A glutamate sits just past the end of a helix, beside a leucine and a phenylalanine, on large ribosomal subunit protein uL23 from Vibrio vulnificus. This patch and the protein's C-terminal tail are part of the site for an antibody Fv. All structures and binding effects here come from a predictive model, not from measurement.

Target: MITQERLLKVLRAPHISEKATMAAEKANTIVFKVAKDATKKEIKAAVEQLFEVEVKSVNTLITKGKTKRQGLRQGRRSDVKKAYVTLKEGQDLDFVGGAE

Starting Fv: VH: QVQLVESGGGVVRPGRSLRLSCAASGFTSRMGAMNWVRQAPGKGLEWVAYIYKRIGEIYYRDSVKGRFTISRDDSKNTLYLQMNSLRTEDTAVYYCARTSIVAIPDGRLVLAIVVWGLGTTVTVSS VL: DIVMTQSPLSLSVTPGEPASISCRSSQSLVNSDGDNYLDWYLQKPGHSPQLLIYLASNRFSGVPDRFSGSGSGTEYTLKISRVEAEDVGVYYCMQSLQFPRTFGQGTKLEIK

Here is the predicted structure of the unmutated complex.
């Protein structure tokens, strides 16, 4: 059972990169940063309910955080989970305040 | 970019009905969550009704429950407010307004009323 | 219903001077996610309302940085660091925590 609060917490702002731009142009696919514990079903539900669109597919990957060294200390950045969300032909996502 | 244009306002006597329309335009956008907000002459803003998805959530302020019906036609990208049994206290400018998904600087997605229409005037007088 | 109370209801400010508007709610606007569900709007004369601040402190895109919001729980403040002529209008707070959504009475800002 996916609550509205969970839906809002599953997705982060879209990731903008050269790779993400190519995916959008090529296959109507948007790249999101998502909660690390988010499942494909939760991501699909969140996008469909929040944006009122139909999702054809969701593919996820996790990029491991890089290890950093400062003197004798060693630190690590957080892992990042991304979702490649493919929309039904002719559909877009509508964001406000997130564009740069 | 979404634009909202209301229509259907007018002058009517108490007890009559009016149907307001709000045409949403903006490239390939869907309507999303929609609101009606009204403003009586010389008064402040008053939220009236909300609709999110056909199956989903519909809410009304208490003073209009049973008299007003909010609905949407997604094929026409149009929001409606059917106003029955109108009273003089319903006299106001009626705005449609869209609750948008906003990306906060910290990366979270949240909801806020961002896009407002121009308003349509409803006058209920004898 | 959550009652929203604004003060002052009218404010006259010399251009270049700061302005401050308060909004109090009859109950806490903090949600389970820790955010304060309070938004600020400006309605310029003859225009529709426009969003200024959402979730108490986040400035909406395109809003000048002289506008800032703060507060938590039941007490919220909108500040304008240097009032300009274009800031004239009526300012409303609105709670977005629950239905029905409710607005404050409005604060009319005028230039002296």
């Amino acid at each position: 059972m996916i609550t509205q609060e969970r839906l809002l917490k599953v997705l982060r702002a879209p990731h903008i990169s050269e790779k993400a731009t190519m995916a959008a142009e090529k296959a109507n696919t948007i790249v999101f940063k998502v909660a690390k514990d988010a499942t494909k079903k939760e991501i699909k539900a969140a996008v469909e309910q929040l944006f009122e669109v139909e999702v054809k597919s969701v593919n996820t990957l996790i990029t491991k955080g890089k290890t950093k060294r400062q003197g004798l200390r060693q630190g690590r950045r957080s892992d990042v989970k991304k979702a490649y969300v493919t929309l039904k032909e002719g559909q877009d996502l509508d964001f406000v305040g997130g564009a740069e | 970019q979404v634009q909202l244009v209301e229509s259907g306002g007018g002058v009517v006597r108490p007890g009559r009905s009016l149907r307001l329309s709000c045409a949403a335009s903006g490239f390939t956008s869907r309507m999303g969550a929609m609101n009606w907000v009204r403003q009586a002459p010389g008064k402040g803003l008053e939220w009236v009704a909300y609709i999110y998805k056909r199956i989903g959530e519909i809410y009304y302020r208490d003073s209009v429950k049973g008299r007003f019906t909010i609905s949407r036609d997604d094929s026409k990208n149009t929001l409606y407010l059917q106003m029955n049994s109108l009273r003089t206290e319903d006299t106001a400018v009626y705005y449609c307004a869209r609750t948008s998904i906003v990306a906060i600087p910290d990366g979270r997605l949240v909801l806020a009323i961002v896009v407002w229409g121009l308003g349509t005037t409803v006058t209920v007088s004898s | 219903d959550i009652v929203m109370t604004q003060s002052p209801l009218s404010l006259s400010v010399t251009p270049g001077e700061p302005a401050s508007i308060s909004c109090r709610s009859s109950q806490s606007l903090v949600n389970s996610d820790g955010d304060n569900y309070l938004d600020w709007y400006l309605q310029k004369p003859g225009h529709s309302p426009q969003l200024l601040i959402y979730l108490a402190s986040n400035r909406f895109s395109g809003v000048p940085d002289r506008f800032s919001g703060s507060g938590s729980g039941t007490e919220y403040t909108l500040k304008i660091s240097r009032v300009e002529a274009e800031d004239v209008g009526v300012y409303y707070c609105m709670q977005s925590l629950q239905f029905p959504r409710t607005f404050g009475q409005g604060t009319k800002l005028e230039i002296k």

Binder residues carry H: for the heavy chain or L: for the light chain, and target residues have no prefix. Numbering is sequential along each chain, not by an antibody scheme.

In the starting model, CDR-H3 pairs its backbone with V96 and A13 and rests hydrophobic side chains on L8, L11, L50 and F51. Salt bridges join H:R72 to E52 and H:R98 to D94. Each step mutates the current lead, the best design so far, and is compared with it.

## Step 1: H:G32L and L:Y37R

The H:G32L, L:Y37R variant is one to drop, predicted to bind worse. In the current lead, H:G32 of CDR-H1 only grazes E52, and L:Y37 of CDR-L1 has no lasting target contact. The variant cannot be placed reliably, so contacts do not explain the loss.

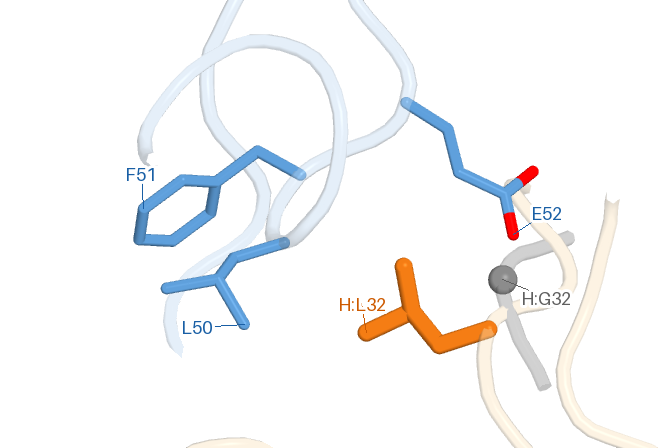
H:G32L near L50, F51 and E52, with the old side chain gray, the new one orange and target residues blue. These views use one predicted model apiece and draw its polar contacts as dashes; the text counts only contacts that most of the models share.

## Step 2: H:G32L

The predicted effect of H:G32L alone is neutral. The leucine lies against F51 and E52 and makes a backbone hydrogen bond to E52, but the bond between H:A103 and V96 is among the contacts lost. Gains and losses may cancel. By comparison, L:Y37R looks like the liability in step 1.

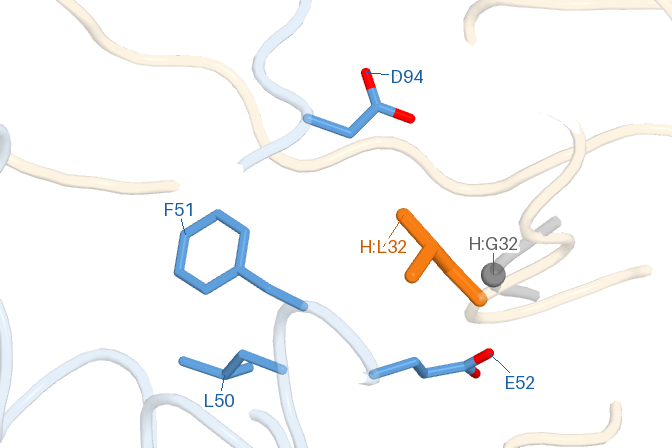
H:G32L with target residues L50, F51, E52 and D94.

## Step 3: H:R54G and H:I101V

H:R54G with H:I101V has essentially no effect on predicted binding. In CDR-H2, an arginine with no stable partner becomes a glycine that skims E52. In CDR-H3, the shorter valine keeps the backbone bond to V96 and the contact with F51, trading L50 for F95. Neither mutation is kept.

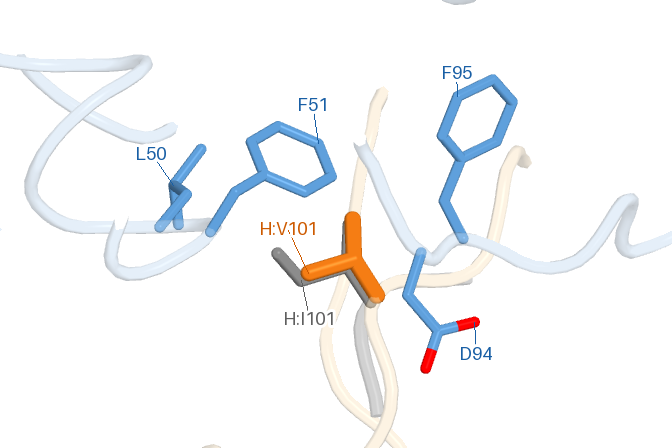
H:I101V with target residues L50, F51, D94 and F95.

## Step 4: H:G32K

Once H:G32K is made, the binder is expected to grip more loosely than the current lead. A lysine near E52 could in principle form a salt bridge, but no dependable pose emerges. Since leucine is tolerated here, the trouble may be charge or reach more than bulk.

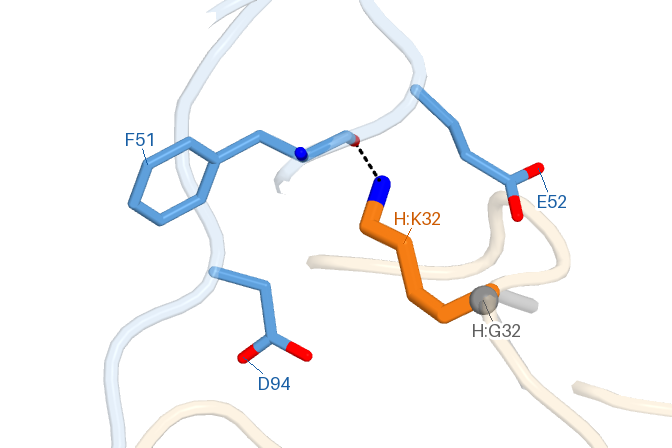
H:G32K with target residues F51, E52 and D94.

## Step 5: H:Y52F and H:K53L

It seems from the prediction that the H:Y52F, H:K53L variant binds less strongly. In the current lead, H:Y52 hydrogen-bonds to the Q49 backbone and H:K53 leans on E52. Stripping both polar groups from CDR-H2 may suit this surface poorly, though the new pose is uncertain and neither mutation can be singled out.

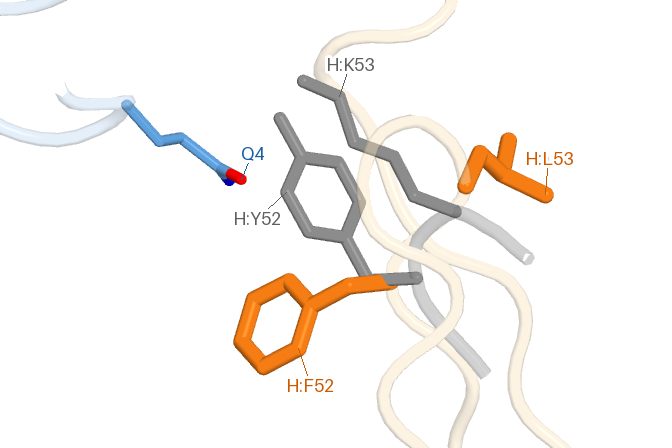
H:Y52F and H:K53L with target Q4, the old binder laid onto the new pose.

## Step 6: H:I101V

With H:I101V introduced alone, predicted affinity falls. Isoleucine covers L50 and F51, whereas the valine variant has no trustworthy placement. Losing a carbon might loosen that packing, but the same mutation is tolerated alongside H:R54G in step 3, so its cost appears to depend on context.

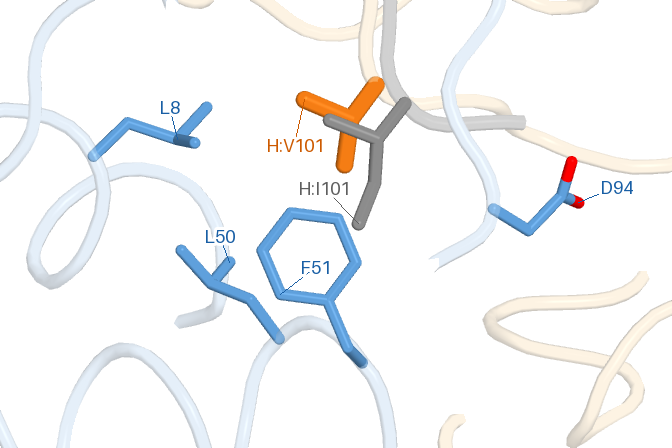
H:I101V with target residues L8, L50, F51 and D94.

## Step 7: H:R54G and L:F99Y

The H:R54G, L:F99Y variant brings no predicted gain and no loss. The glycine brushes Q49 and E52 where arginine holds nothing steadily, and the CDR-L3 residue stays unengaged as either phenylalanine or tyrosine. New hydrogen bonds elsewhere, including H:T28 to D94 and H:Y50 to Q4, yield no net benefit.

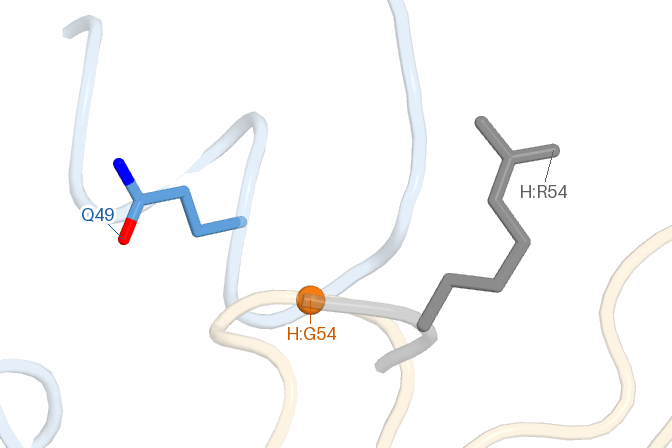
H:R54G with target Q49, the old binder laid onto the new pose.

## Step 8: H:Y52D

The computed effect of H:Y52D on binding is a reduction. Tyrosine reaches the Q49 backbone, while aspartate is much shorter and puts negative charge in the neighborhood of E52. Either could hurt, but the modelled complex is too uncertain to say which.

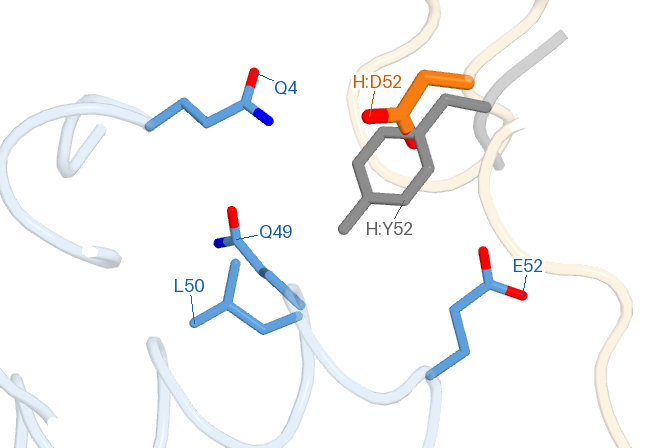
H:Y52D with target residues Q4, Q49, L50 and E52.

## Step 9: H:K53H

H:K53H leaves predicted binding about where it is. Histidine gives up the lysine's contact with E52, while neighboring H:Y52 settles against Q49 and bonds to the L50 backbone. The lysine contact therefore looks replaceable. The starting design remains the current lead.

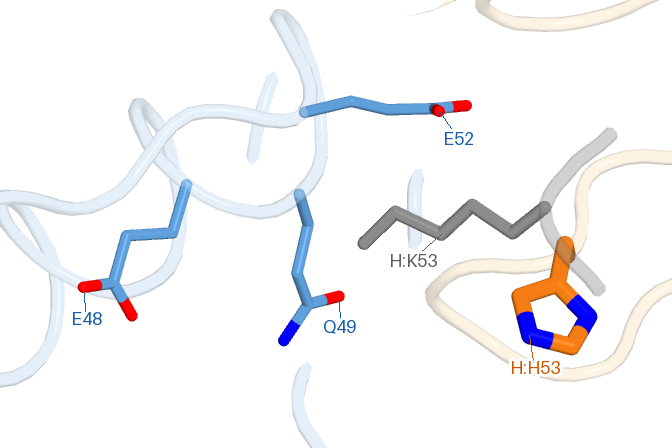
H:K53H with target residues E48, Q49 and E52.

## Step 10: H:A33K and H:K53Q

Once H:A33K and H:K53Q are made, the binder is expected to grip about as tightly as before. H:K33 reaches the L50 backbone with a hydrogen bond that alanine lacks, while H:Q53 keeps only a trace of the E52 contact. The backbone bond from H:A103 to V96 disappears, perhaps offsetting the gain.

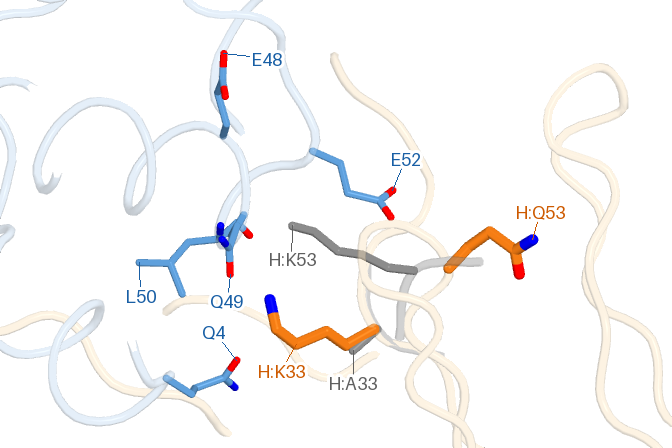
H:A33K and H:K53Q with target residues Q4, E48, Q49, L50 and E52.

## Step 11: H:I101V and H:V110T

It seems that the H:I101V, H:V110T variant binds slightly more strongly in the model. Valine preserves the isoleucine's packing on L50 and F51 and its backbone bond to V96. Farther along CDR-H3, H:T110 just reaches L8, where H:V110 has no consistent contact. H:R30 shifts its hydrogen bond from the E52 backbone to that of D92.

Because H:I101V alone fares worse, the threonine appears to make the difference in this pairing, although its faint contact hardly explains why. Both mutations enter the current lead.

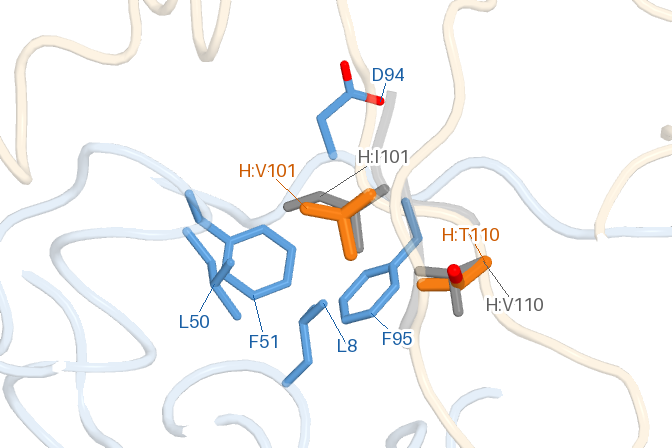
H:I101V and H:V110T with target residues L8, L50, F51, D94 and F95.

## Step 12: H:G32E and H:Y52F

With H:G32E and H:Y52F introduced, predicted affinity probably falls. The glutamate retains the backbone bond that H:G32 now makes to E52, but brings two negative charges together. Phenylalanine rests on Q49 without the tyrosine's hydrogen bond. Both are plausible costs, and the pair is set aside.

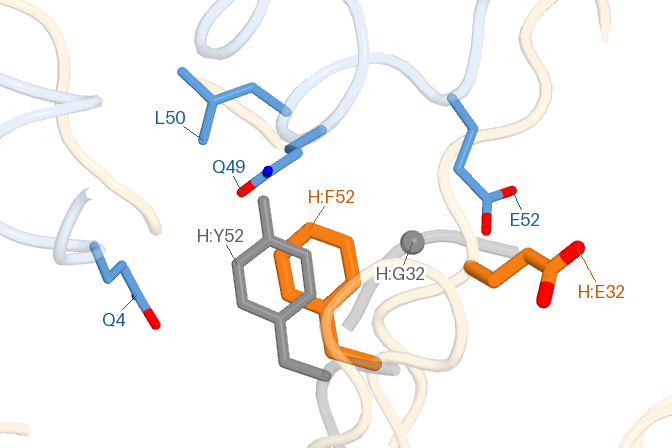
H:Y52F and H:G32E with target residues Q4, Q49, L50 and E52.

## Step 13: H:S100V

The H:S100V variant shows neither gain nor loss in predicted binding. Serine and valine alike make only glancing contact with V96, so the added hydrophobic surface in CDR-H3 seems to go unused. Elsewhere H:A103 gains G97 and H:L109 loses F95. The serine stays.

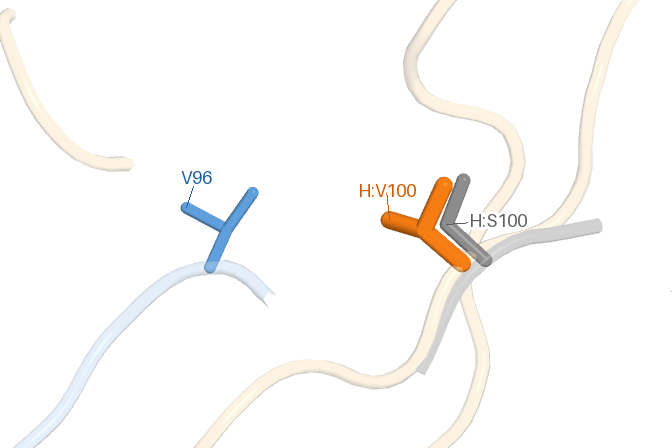
H:S100V with target residue V96.

## Step 14: H:R108E and L:S32W

The predicted effect of H:R108E with L:S32W is a large reduction in binding. H:R108 sits close to the like-charged R12, so reversing its charge looks favorable on paper. L:S32 lightly touches K9, and tryptophan may be too large there. Without a reliable pose or separate variants, the loss cannot be assigned to either.

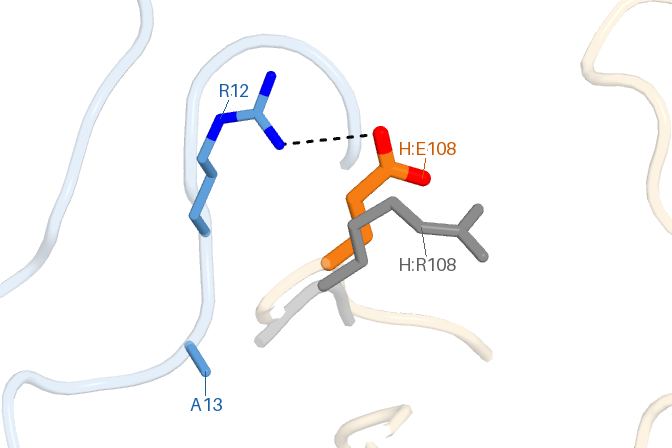
H:R108E with target residues R12 and A13.

## Step 15: H:R54G and H:A103G

H:R54G with H:A103G has little effect on computed binding. H:A103 contacts F95 and pairs its backbone with V96 and G98, whereas glycine merely skims that tail. H:G54 picks up faint contacts with M1, Q49 and E52, and CDR-H1 gains contacts with Q91 and D92, which may compensate. The current lead is unchanged.

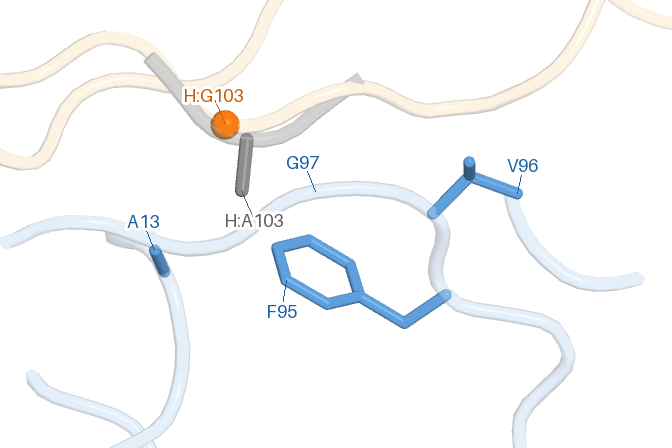
H:A103G with target residues A13, F95, V96 and G97.

## Step 16: H:I55Q and L:S32Y

Once H:I55Q and L:S32Y are made, the binder is predicted to hold the target more loosely. H:I55 has no regular partner, L:S32 only grazes K9, and the variant's placement is unresolved. As in step 14, an aromatic replacing L:S32 accompanies a loss, which suggests limited room without proving it.

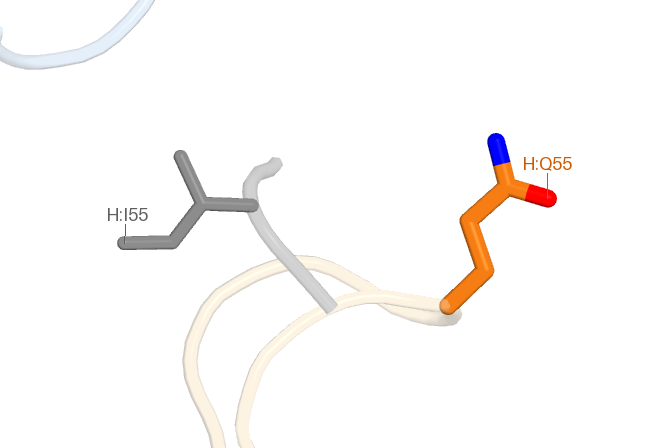
H:I55Q, the old binder laid onto the new pose, with no target residue close enough to draw.

## Step 17: H:R54E and H:R98I

It seems from the model that the H:R54E, H:R98I variant binds less strongly. Isoleucine cannot keep the salt bridge from H:R98 to D94, and replacing the unengaged H:R54 with glutamate adds an acid near E48 and E52. An electrostatic penalty is a reasonable inference, but there is no firm pose to check it against.

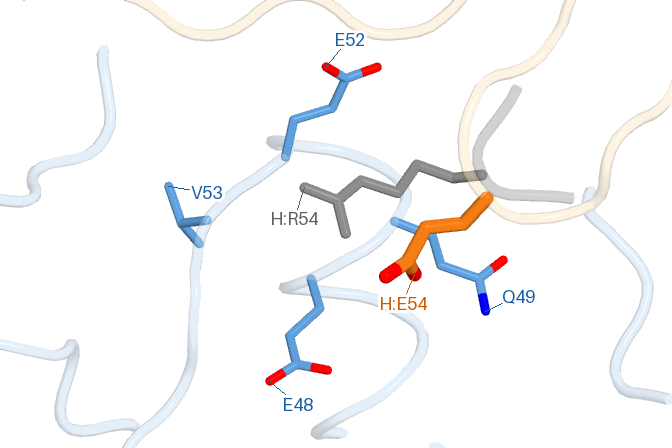
H:R54E with target residues E48, Q49, E52 and V53.

## Step 18: H:R30G and H:I55L

With H:R30G and H:I55L introduced, predicted affinity rises. H:R30 lies across E52 and V53 and bonds to the D92 backbone; glycine instead pairs its own backbone with those of F51 and E52. H:L55 nestles against Q4, L7 and Q49, where isoleucine makes no steady contact. H:T28 also gains a backbone bond to D92, and H:S29 meets F51.

Removing the long side chain may let CDR-H1 approach more closely, while leucine's different branching may fit the helices better. The contributions are not separated, and both mutations join the current lead.

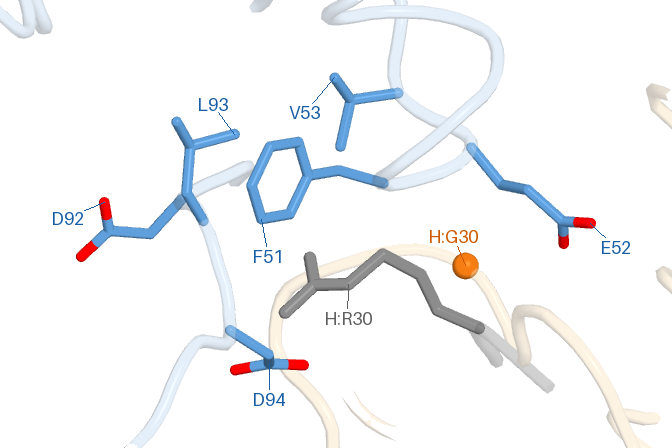
H:R30G with target residues F51, E52, V53, D92, L93 and D94.

## Step 19: H:R54G

The H:R54G variant is a keeper, predicted to bind better. In the current lead, H:R54 now bonds to the E48 backbone and rests on Q49 and E52. Glycine exchanges these contacts for a backbone hydrogen bond to E52, and H:Y52 gives up its bond to Q49 while packing against L50.

This mutation is part of neutral pairs in steps 3, 7 and 15. Its benefit may depend on the loop arrangement reached in step 18, or its earlier partners may mask it.

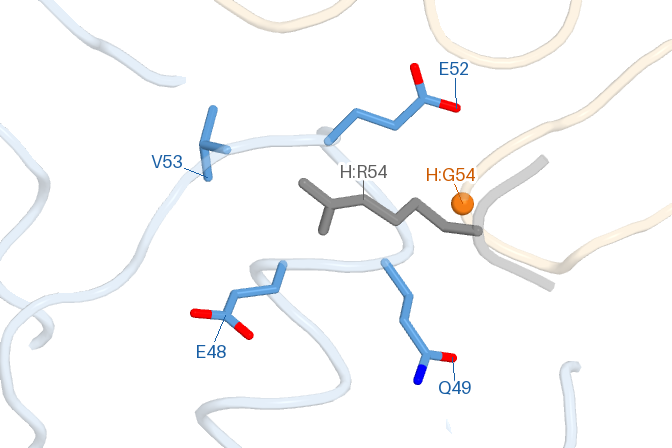
H:R54G with target residues E48, Q49, E52 and V53.

## The final design

The best design is that of step 19, carrying H:R30G, H:R54G, H:I55L, H:I101V and H:V110T with an unchanged light chain. It is predicted to bind far better than the start, and its interface is modelled with moderate confidence.

Final Fv: VH: QVQLVESGGGVVRPGRSLRLSCAASGFTSGMGAMNWVRQAPGKGLEWVAYIYKGLGEIYYRDSVKGRFTISRDDSKNTLYLQMNSLRTEDTAVYYCARTSVVAIPDGRLTLAIVVWGLGTTVTVSS VL: DIVMTQSPLSLSVTPGEPASISCRSSQSLVNSDGDNYLDWYLQKPGHSPQLLIYLASNRFSGVPDRFSGSGSGTEYTLKISRVEAEDVGVYYCMQSLQFPRTFGQGTKLEIK

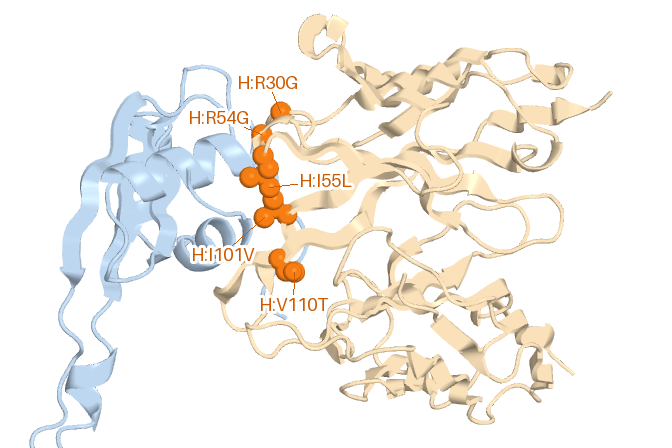
The whole final complex, with the target pale blue, the binder pale orange and side chains that differ from the start as orange spheres.

## What this target wants

Around F51 and E52, the predictions favor close backbone contact. H:G30, H:G32, H:K53 and H:G54 all make backbone hydrogen bonds with E52, while framework H:R72 supplies its counter-charge. Glycine suits H:30 and H:54 in this final setting, with tyrosine at H:52 against L50 and leucine at H:55 against Q4 and L7.

Along the tail, they favor a positive H:R98 opposite D94, followed by compact hydrophobic residues. H:V101 covers F51 and F95 and pairs with the V96 backbone, H:A103 extends that pairing to G98, and H:V102 and L:F60 flank V96. H:G107 bonds to A13, and hydrophobic H:L109 links the L11 to A13 loop with F95.

The predictions disfavor lysine at H:32, aspartate at H:52 and H:I101V on its own. Evidence from paired mutations also cautions against acids at H:32 or H:54, losing the H:Y52 hydroxyl or H:R98, arginine at L:37 and large aromatics at L:32. Because a mutation's predicted value shifts with its neighbors, a neutral one is worth revisiting after the nearby loops change.